# Mutating a minibinder against a Massilia DUF3168 protein

The target was a DUF3168 domain-containing protein from an unclassified Massilia bacterium. Its binding site comprised several β-strands and nearby loops.

Target sequence: MTILAAFLALVDPIMDGRAYRGVAPDGVQAPYAVFARVASVPGVTLDENGGADNESETRIQLDIYGAAGDVDARAAAVRSALKTWHISNVIQLELDSYESEVKLHRTMLDIATIHQ

Starting 94-residue minibinder: SELDEEPYLTLRAEARSAKGEPIPIRVRASEERMEDLEELVEELKERPLSEEEVVELARRWAEKLRRRGKGPFEMEIRVGENMTIRMAGPKRKR

Co-folded model of the target and the binder:
Amino acid sequence: MTILAAFLALVDPIMDGRAYRGVAPDGVQAPYAVFARVASVPGVTLDENGGADNESETRIQLDIYGAAGDVDARAAAVRSALKTWHISNVIQLELDSYESEVKLHRTMLDIATIHQ
Amino acid sequence: SELDEEPYLTLRAEARSAKGEPIPIRVRASEERMEDLEELVEELKERPLSEEEVVELARRWAEKLRRRGKGPFEMEIRVGENMTIRMAGPKRKR
Repeated sequence: MTILAAFLALVDPIMDGRAYRGVAPDGVQAPYAVFARVASVPGVTLDENGGADNESETRIQLDIYGAAGDVDARAAAVRSALKTWHISNVIQLELDSYESEVKLHRTMLDIATIHQ
Repeated sequence: SELDEEPYLTLRAEARSAKGEPIPIRVRASEERMEDLEELVEELKERPLSEEEVVELARRWAEKLRRRGKGPFEMEIRVGENMTIRMAGPKRKR
């Protein structure tokens, strides 16, 4: 199972089946989430695993859209799920915004995962 | 917050966006971590940045701070009226 498939399995139940890789369907009802792998910072070297090449790092951006209360509740649930997830992870940054073009609140989580 | 378990310092600063709006910055961090965070704050203040540029700078620094693995910190950057960026680390594992 890929890291993104495992991430979807974690988040999709929290989003009542409205978690999407890459782009959400047209007309999807809020709250919903979109996630994707994003590039890591160039020039920052991952620790080597003592010569073993069995671990990878994947940086995931998760965006949760909806009414403010819905977004806050779903983001809290995601943070809680990540604390007990079997895949090592760190939420490196959180961003809250109001997206006026779609009139939805947004929380973005920037998540580093370390996996095999 | 992991800061509750050791002494910390505070820093408040203000950068300016490309639109001329203030970007308030609040930091709580261990002394060891504060040197890195002061560098980040100086990059935010070096020139006016668009909202997108502030987000990208914050995202780069979030990864750098995680990888450097120094003491705990909390940081908040307010960008305009509708955006707030928060960073923290290291997180205590159970």

The binder's helix 2 lay across the target's charged Glu57, Arg59 and Asp110, also reaching its hydrophobic Leu93 and its loop around Val41. The binder's strand 4 paired with the target's backbone from Glu94 to Tyr98.

Nothing here was measured experimentally; all structures and binding effects were computed. Each variant was compared with its parent, the best design up to that point. Mutations always refer to the binder.

## 1. Leu9→Lys + Pro24→Thr + Arg33→Met

These residues, in strand 1, strand 2 and helix 1 respectively, had no persistent contact with the target. Owing to the mutations, the modelled complex strengthened, and the variant became the parent. The replacements also stayed off the interface, so contacts did not explain the gain, and no single mutation could be credited.

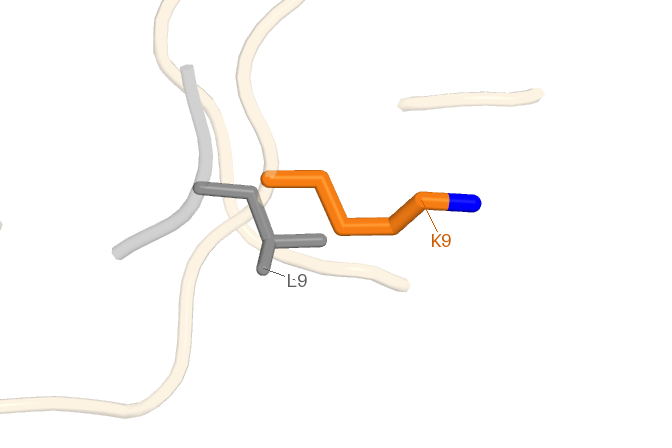
Leu9→Lys, with the old side chain gray and the new one orange; target residues, blue in close-ups, were too distant to draw. Dashes in these pictures mark polar contacts in a single prediction; the text goes by what most predictions agree on, which may be fewer bonds.

## 2. Arg12→Glu

Arg12, in strand 1, did not steadily engage the target. Arg12→Glu appeared beneficial to predicted binding and was carried forward. Glu12 formed no lasting contact either. The charge reversal may have helped indirectly, through the binder's fold or overall electrostatics.

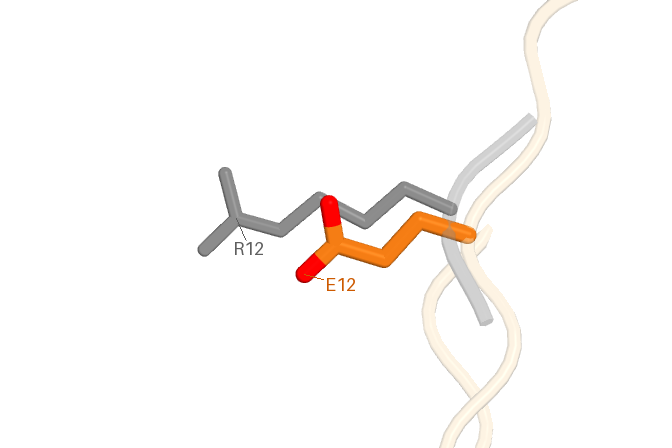
Arg12→Glu, with no target residue near enough to draw.

## 3. Arg59→Val + Ala62→Val + Arg66→Met

In helix 2, binder Arg59 formed a salt bridge with target Asp110, hydrogen-bonded to target Gln61 and rested on target Leu93 and Met108. Ala62 sat against target Gln92 and Leu93, while Arg66 paired with target Glu57 and hydrogen-bonded to target Gln92.

In this variant, predicted recognition of the target was poorer than in the parent. Val59 retained only a backbone hydrogen bond, Met66 merely grazed target Val90 and Gln92, and Val62 kept alanine's partners. Losing the arginines' polar interactions was a plausible cause.

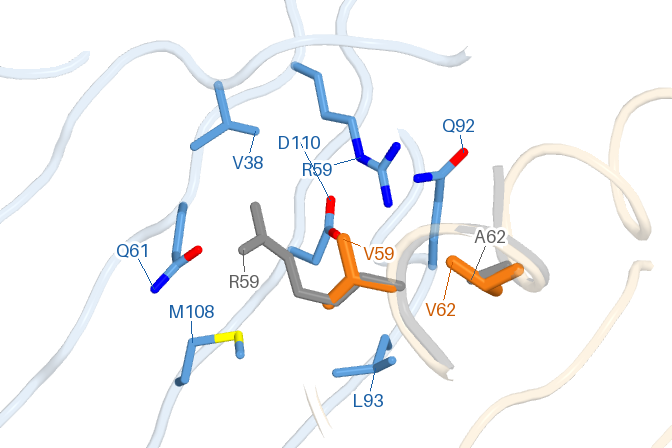
Arg59→Val + Ala62→Val beside target Gln61, Gln92, Leu93 and Asp110.

## 4. Arg67→Glu + Asn82→Gln + Ile85→Tyr

Arg67, in helix 2, formed a salt bridge with target Glu57. In strand 4, Asn82 paired with the backbone of target Tyr98, and Ile85 covered target Leu93 and Leu95.

With these mutations, the binder ranked far below the parent in predicted binding. It could not be placed reliably on the target, leaving its contacts unknown. Glu67 might have repelled target Glu57, or the bulky tyrosine might have disturbed strand pairing.

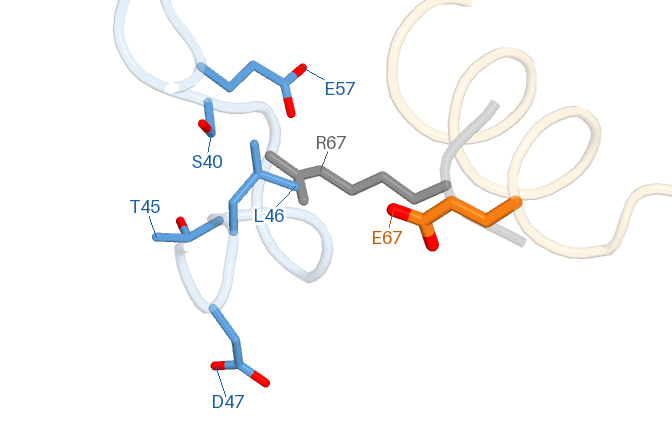
Arg67→Glu beside target Thr45, Leu46, Asp47 and Glu57.

## 5. Glu5→Gly + Leu40→Val + Leu57→Ile

Binder Glu5 in a loop, Leu40 in helix 1 and Leu57 in helix 2 all lacked stable target contacts. Compared with the parent, this combination was predicted to enhance affinity, and it became the new parent. None of the replacements gained a steady partner. Altered flexibility or internal packing was possible, but the contacts offered no explanation.

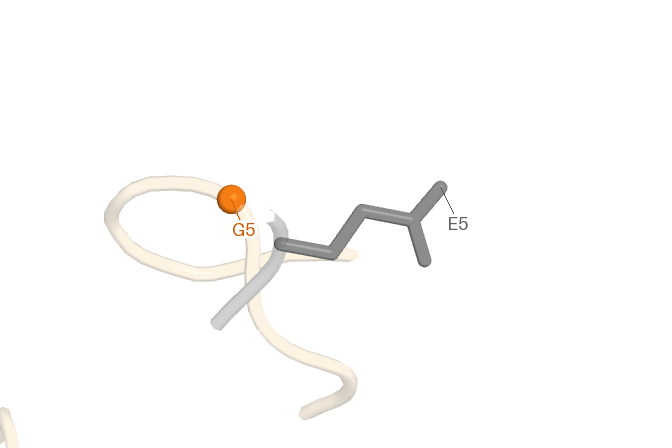
Glu5→Gly, with no target residue within drawing distance.

## 6. Arg59→Glu + Glu63→Asp + Arg67→Ala

Binder Arg59 and Arg67 paired with target Asp110 and Glu57, respectively. Between them in helix 2, Glu63 formed a salt bridge with target Arg59, hydrogen-bonded to the backbone of target Val41 and touched target Ser40 and Gln92.

Edited this way, the binder was expected to bind less strongly. Asp63 kept the salt bridge but lost the backbone bond, Ala67 disengaged, and Glu59 brought negative charge near target Asp110. Repulsion and shorter reach probably both contributed.

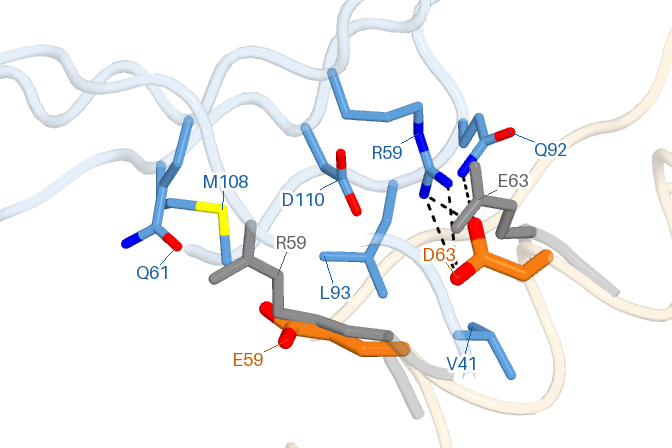
Glu63→Asp + Arg59→Glu beside target Val41, Arg59 and Asp110.

## 7. Val55→Ala + Met83→Arg + Ile85→Val

Val55 in helix 2 and Met83 and Ile85 in strand 4 all converged on target Leu95. Owing to their replacement, the modelled complex weakened greatly. Ala55 scarcely reached that leucine, although Arg83 and Val85 still touched it. Arg83 gained a salt bridge with target Glu99 but also approached target Arg106. Thinning this hydrophobic cluster and adding charge to it probably outweighed the new ion pair.

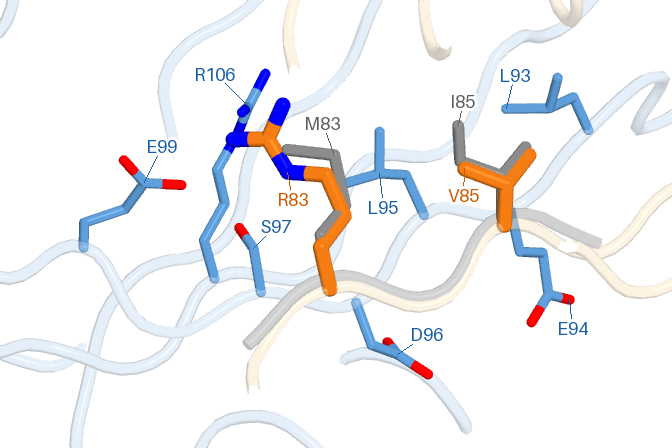
Met83→Arg + Ile85→Val beside target Leu93, Leu95, Glu99 and Arg106.

## 8. Ala62→Met

Ala62 tucked its methyl group against target Gln92 and Leu93. Ala62→Met appeared highly detrimental to predicted binding. Met62 touched only the glutamine, while binder Arg59 lost its backbone hydrogen bond and its contact with target Leu93, and binder Glu63 left target Ser40. The space apparently could not hold methionine without shifting the helix, although the smaller valine had kept both partners in variant 3.

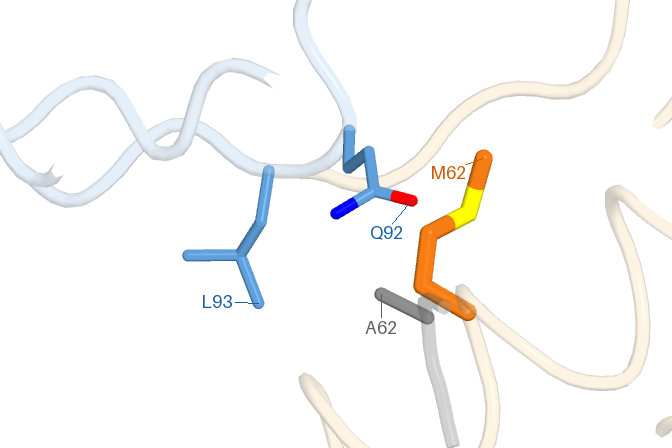
Ala62→Met beside target Gln92 and Leu93.

## 9. Glu63→Leu + Arg66→Asn + Arg67→His

Glu63 paired with target Arg59, and both binder arginines with target Glu57. In this variant, computed recognition was far poorer than in the parent. Leu63 touched only target Val41, Asn66 only target Gln92, and His67 had no lasting partner. The remaining packing apparently could not replace salt bridges across this charged surface.

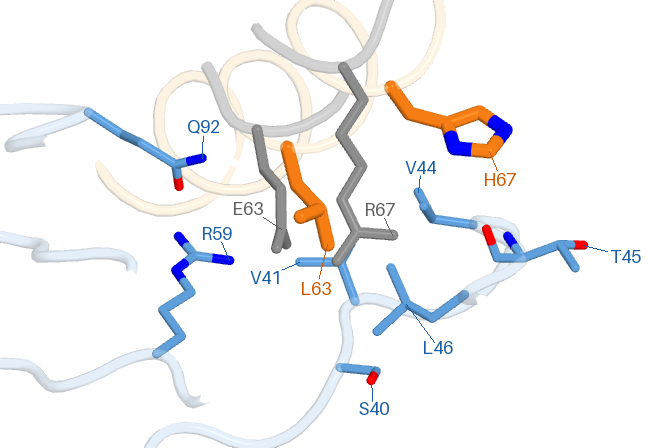
Glu63→Leu + Arg67→His beside target Val41, Val44, Arg59 and Gln92.

## 10. Arg59→Trp + Thr84→His + Met87→Trp

Binder Arg59 engaged target Gln61 and Asp110. In strand 4, Thr84 paired with the backbone of target Asp96, and Met87 leaned on target Leu93.

With these mutations, the binder ranked below the parent in predicted affinity. His84 and Trp87 preserved the strand contacts, and binder Arg86 gained a salt bridge with target Glu94 while nearing target Arg79. Trp59 touched target Val38 and hydrogen-bonded to target Asp110. Its neutral ring could not supply arginine's salt bridge, a possible reason for the decline.

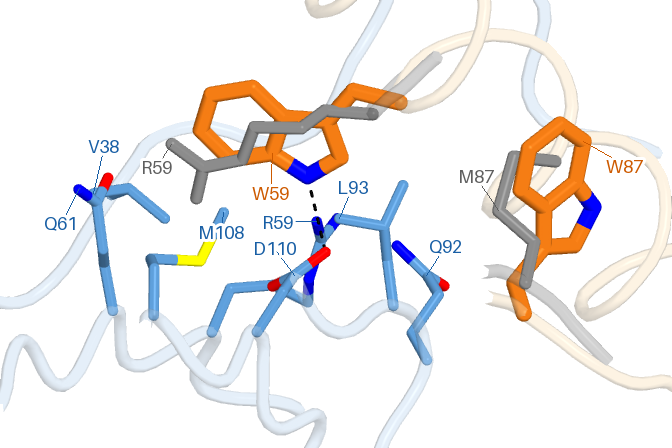
Arg59→Trp + Met87→Trp beside target Val38, Leu93 and Asp110.

## 11. Glu63→Arg

Glu63 bound target Arg59 and the backbone of target Val41, but also lay near the like-charged target Glu57. Compared with the parent, Glu63→Arg was predicted to reduce affinity. Arg63 paired with target Glu57, yet faced target Arg59 and lost the backbone bond. Binder Arg59 and Ala62 also came off target Leu93. Relieving one repulsion apparently created another and unsettled the helix.

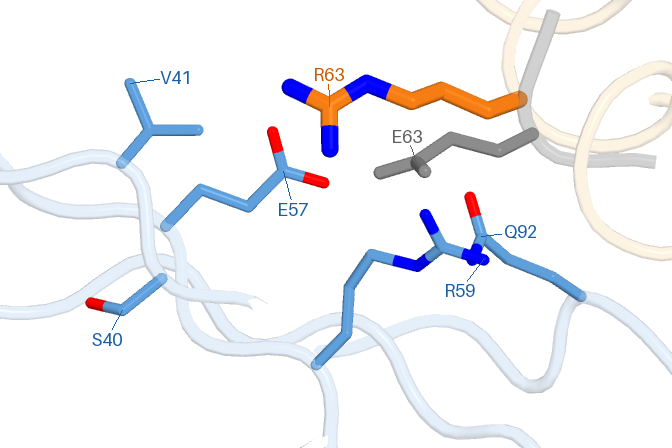
Glu63→Arg beside target Val41, Glu57 and Arg59.

## 12. Arg60→Val

Arg60, in helix 2, rested against target Val41. Carrying Arg60→Val, the binder was expected to bind about as strongly, and the parent was retained. Val60 kept that contact, although binder Arg59 lost touch with target Leu93. Position 60 seemed to provide packing that did not require a charge.

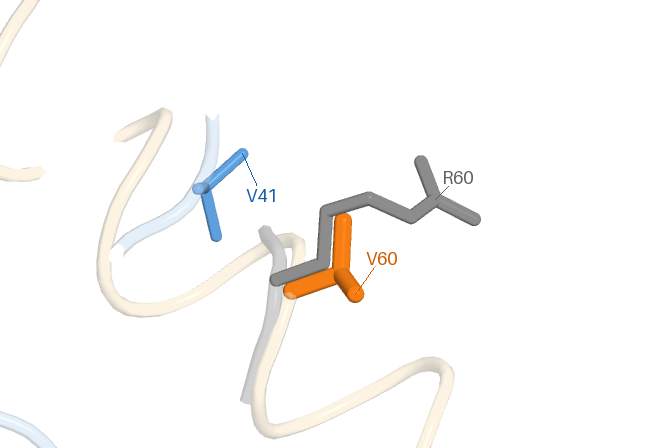
Arg60→Val beside target Val41.

## 13. Met34→Leu + Pro48→Gly + Arg66→Ser

Met34 in helix 1 and Pro48 in a loop had no regular target partners, whereas Arg66 engaged target Glu57, Val90 and Gln92. Owing to these mutations, the modelled complex weakened. Ser66 held only the glutamine, and binder Arg59 lost some contacts. The missing salt bridge was a likely cause, though the other mutations, still off the interface, could have contributed.

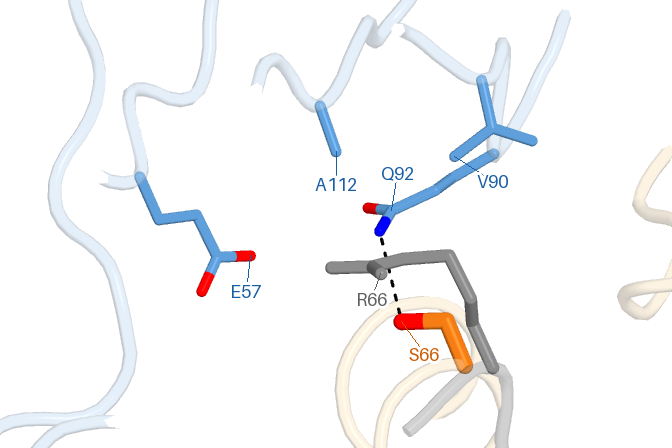
Arg66→Ser beside target Glu57, Val90, Gln92 and Ala112.

## 14. Val40→Met + Glu63→Arg + Met87→Ile

Binder Val40 lay outside the interface, Glu63 paired with target Arg59, and Met87 touched target Leu93. The combination appeared detrimental to predicted binding. Met40 found no partner, and Ile87 kept the leucine contact. Arg63 reached target Val44 and Glu57 but again confronted target Arg59. Given variant 11, that reversal could have accounted for the loss.

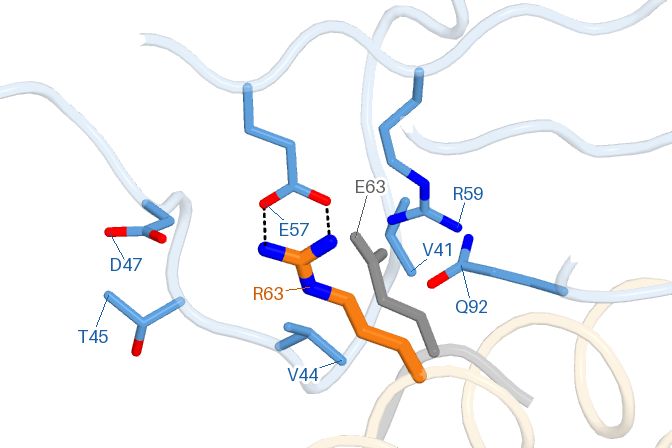
Glu63→Arg beside target Val44, Glu57 and Arg59.

## 15. Arg67→Lys

Arg67 paired with target Glu57, lay against target Val44 and hydrogen-bonded to that valine's backbone. In the Arg67→Lys variant, predicted recognition roughly equalled that of the parent, which was kept. Lys67 preserved only the salt bridge, suggesting that positive charge mattered more here than the loop contacts.

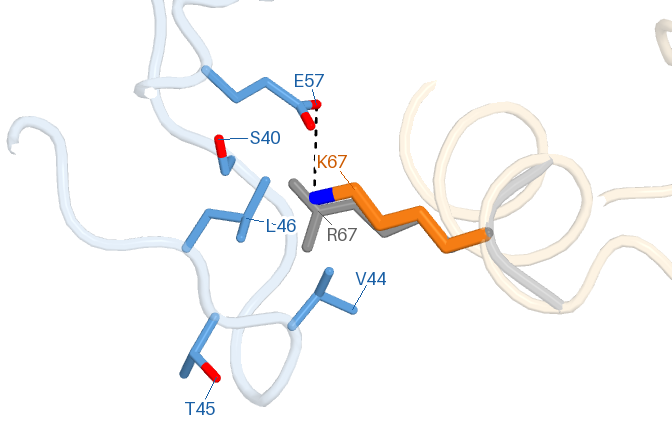
Arg67→Lys beside target Val44, Thr45 and Glu57.

## 16. Glu63→Lys

Glu63 linked target Arg59 to the target's Val41 loop. With Glu63→Lys, the binder ranked far below the parent in predicted affinity. Like arginine, lysine paired with target Glu57 while facing target Arg59. Binder Arg60 left target Val41 and binder Ala62 left target Leu93, although binder Arg67 gained a salt bridge with target Asp47. Positive charge here again seemed to displace the helix.

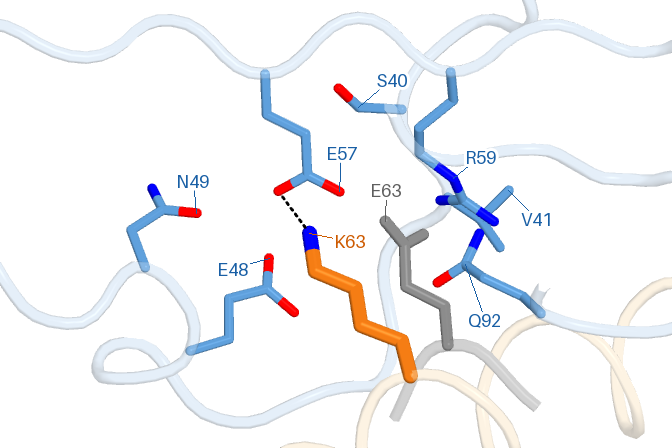
Glu63→Lys beside target Val41, Glu57 and Arg59.

## 17. Arg59→His + Arg60→Lys + Arg68→Lys

Along helix 2, binder Arg59 engaged target Gln61, Leu93 and Asp110, Arg60 touched target Val41, and Arg68 had no consistent partner. So edited, the binder was expected to bind less strongly. The lysines behaved like their predecessors. His59 hydrogen-bonded to target Arg59 and Asp110, but lost the salt bridge and the glutamine and leucine contacts. Shorter and mostly neutral, histidine was probably an incomplete substitute.

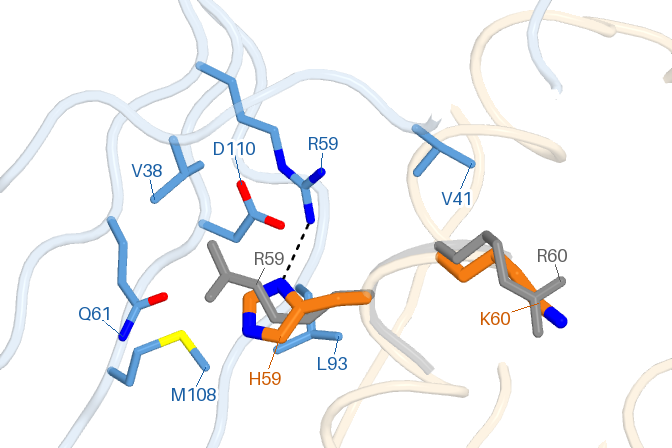
Arg59→His + Arg60→Lys beside target Val41, Arg59, Met108 and Asp110.

## 18. Glu63→Arg + Arg67→Gly + Arg86→Ile

Glu63, Arg67 and strand 4's Arg86 formed salt bridges with target Arg59, Glu57 and Asp96, respectively. Compared with the parent, this variant was predicted to have sharply reduced affinity. Arg63 faced target Arg59 without a compensating ion pair, Gly67 only brushed target Asn49, and Ile86 kept just its backbone pairing with target Glu94. Losing charge complementarity on both helix and strand probably compounded the damage.

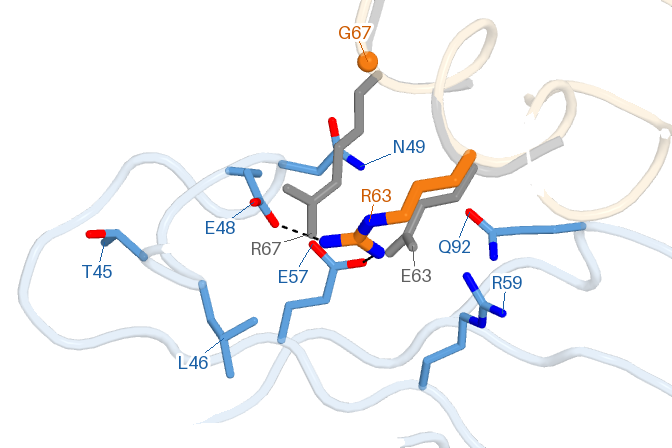
Glu63→Arg + Arg67→Gly beside target Asn49, Glu57 and Arg59.

## What the target asks of a binder

The best design was variant 5, predicted to bind far better than the starting design. It carried Glu5→Gly + Leu9→Lys + Arg12→Glu + Pro24→Thr + Arg33→Met + Leu40→Val + Leu57→Ile.

Final sequence: SELDGEPYKTLEAEARSAKGEPITIRVRASEEMMEDLEEVVEELKERPLSEEEVVEIARRWAEKLRRRGKGPFEMEIRVGENMTIRMAGPKRKR

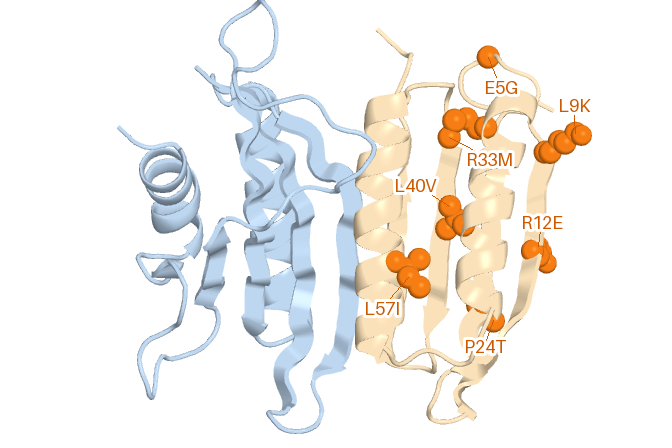
The final complex, with the target pale blue, the binder pale orange and side chains differing from the start as orange spheres.

Every retained mutation lay outside the steady interface, so the predictions favored preserving the binding face while adjusting the scaffold around it.

On helix 2, they favored charges complementing the target's: arginine at 59 for target Asp110, glutamate at 63 for target Arg59, and arginine at 66 plus arginine or lysine at 67 for target Glu57. Position 62 suited a small alanine, while 60 tolerated valine. The evidence was clearest for binder Ala62 and Glu63, which were mutated alone; positions 59 and 66 changed only in combinations.

The favored designs also paired binder strand 4 with the target's backbone, set binder Arg86 against target Asp96, and covered target Leu93 and Leu95 with the binder's hydrophobic Val55, Met83, Ile85 and Met87. The predictions argued against a long side chain at 62 or positive charge at 63 and, less directly, against removing the helix's salt bridges or shrinking and charging the hydrophobic cluster.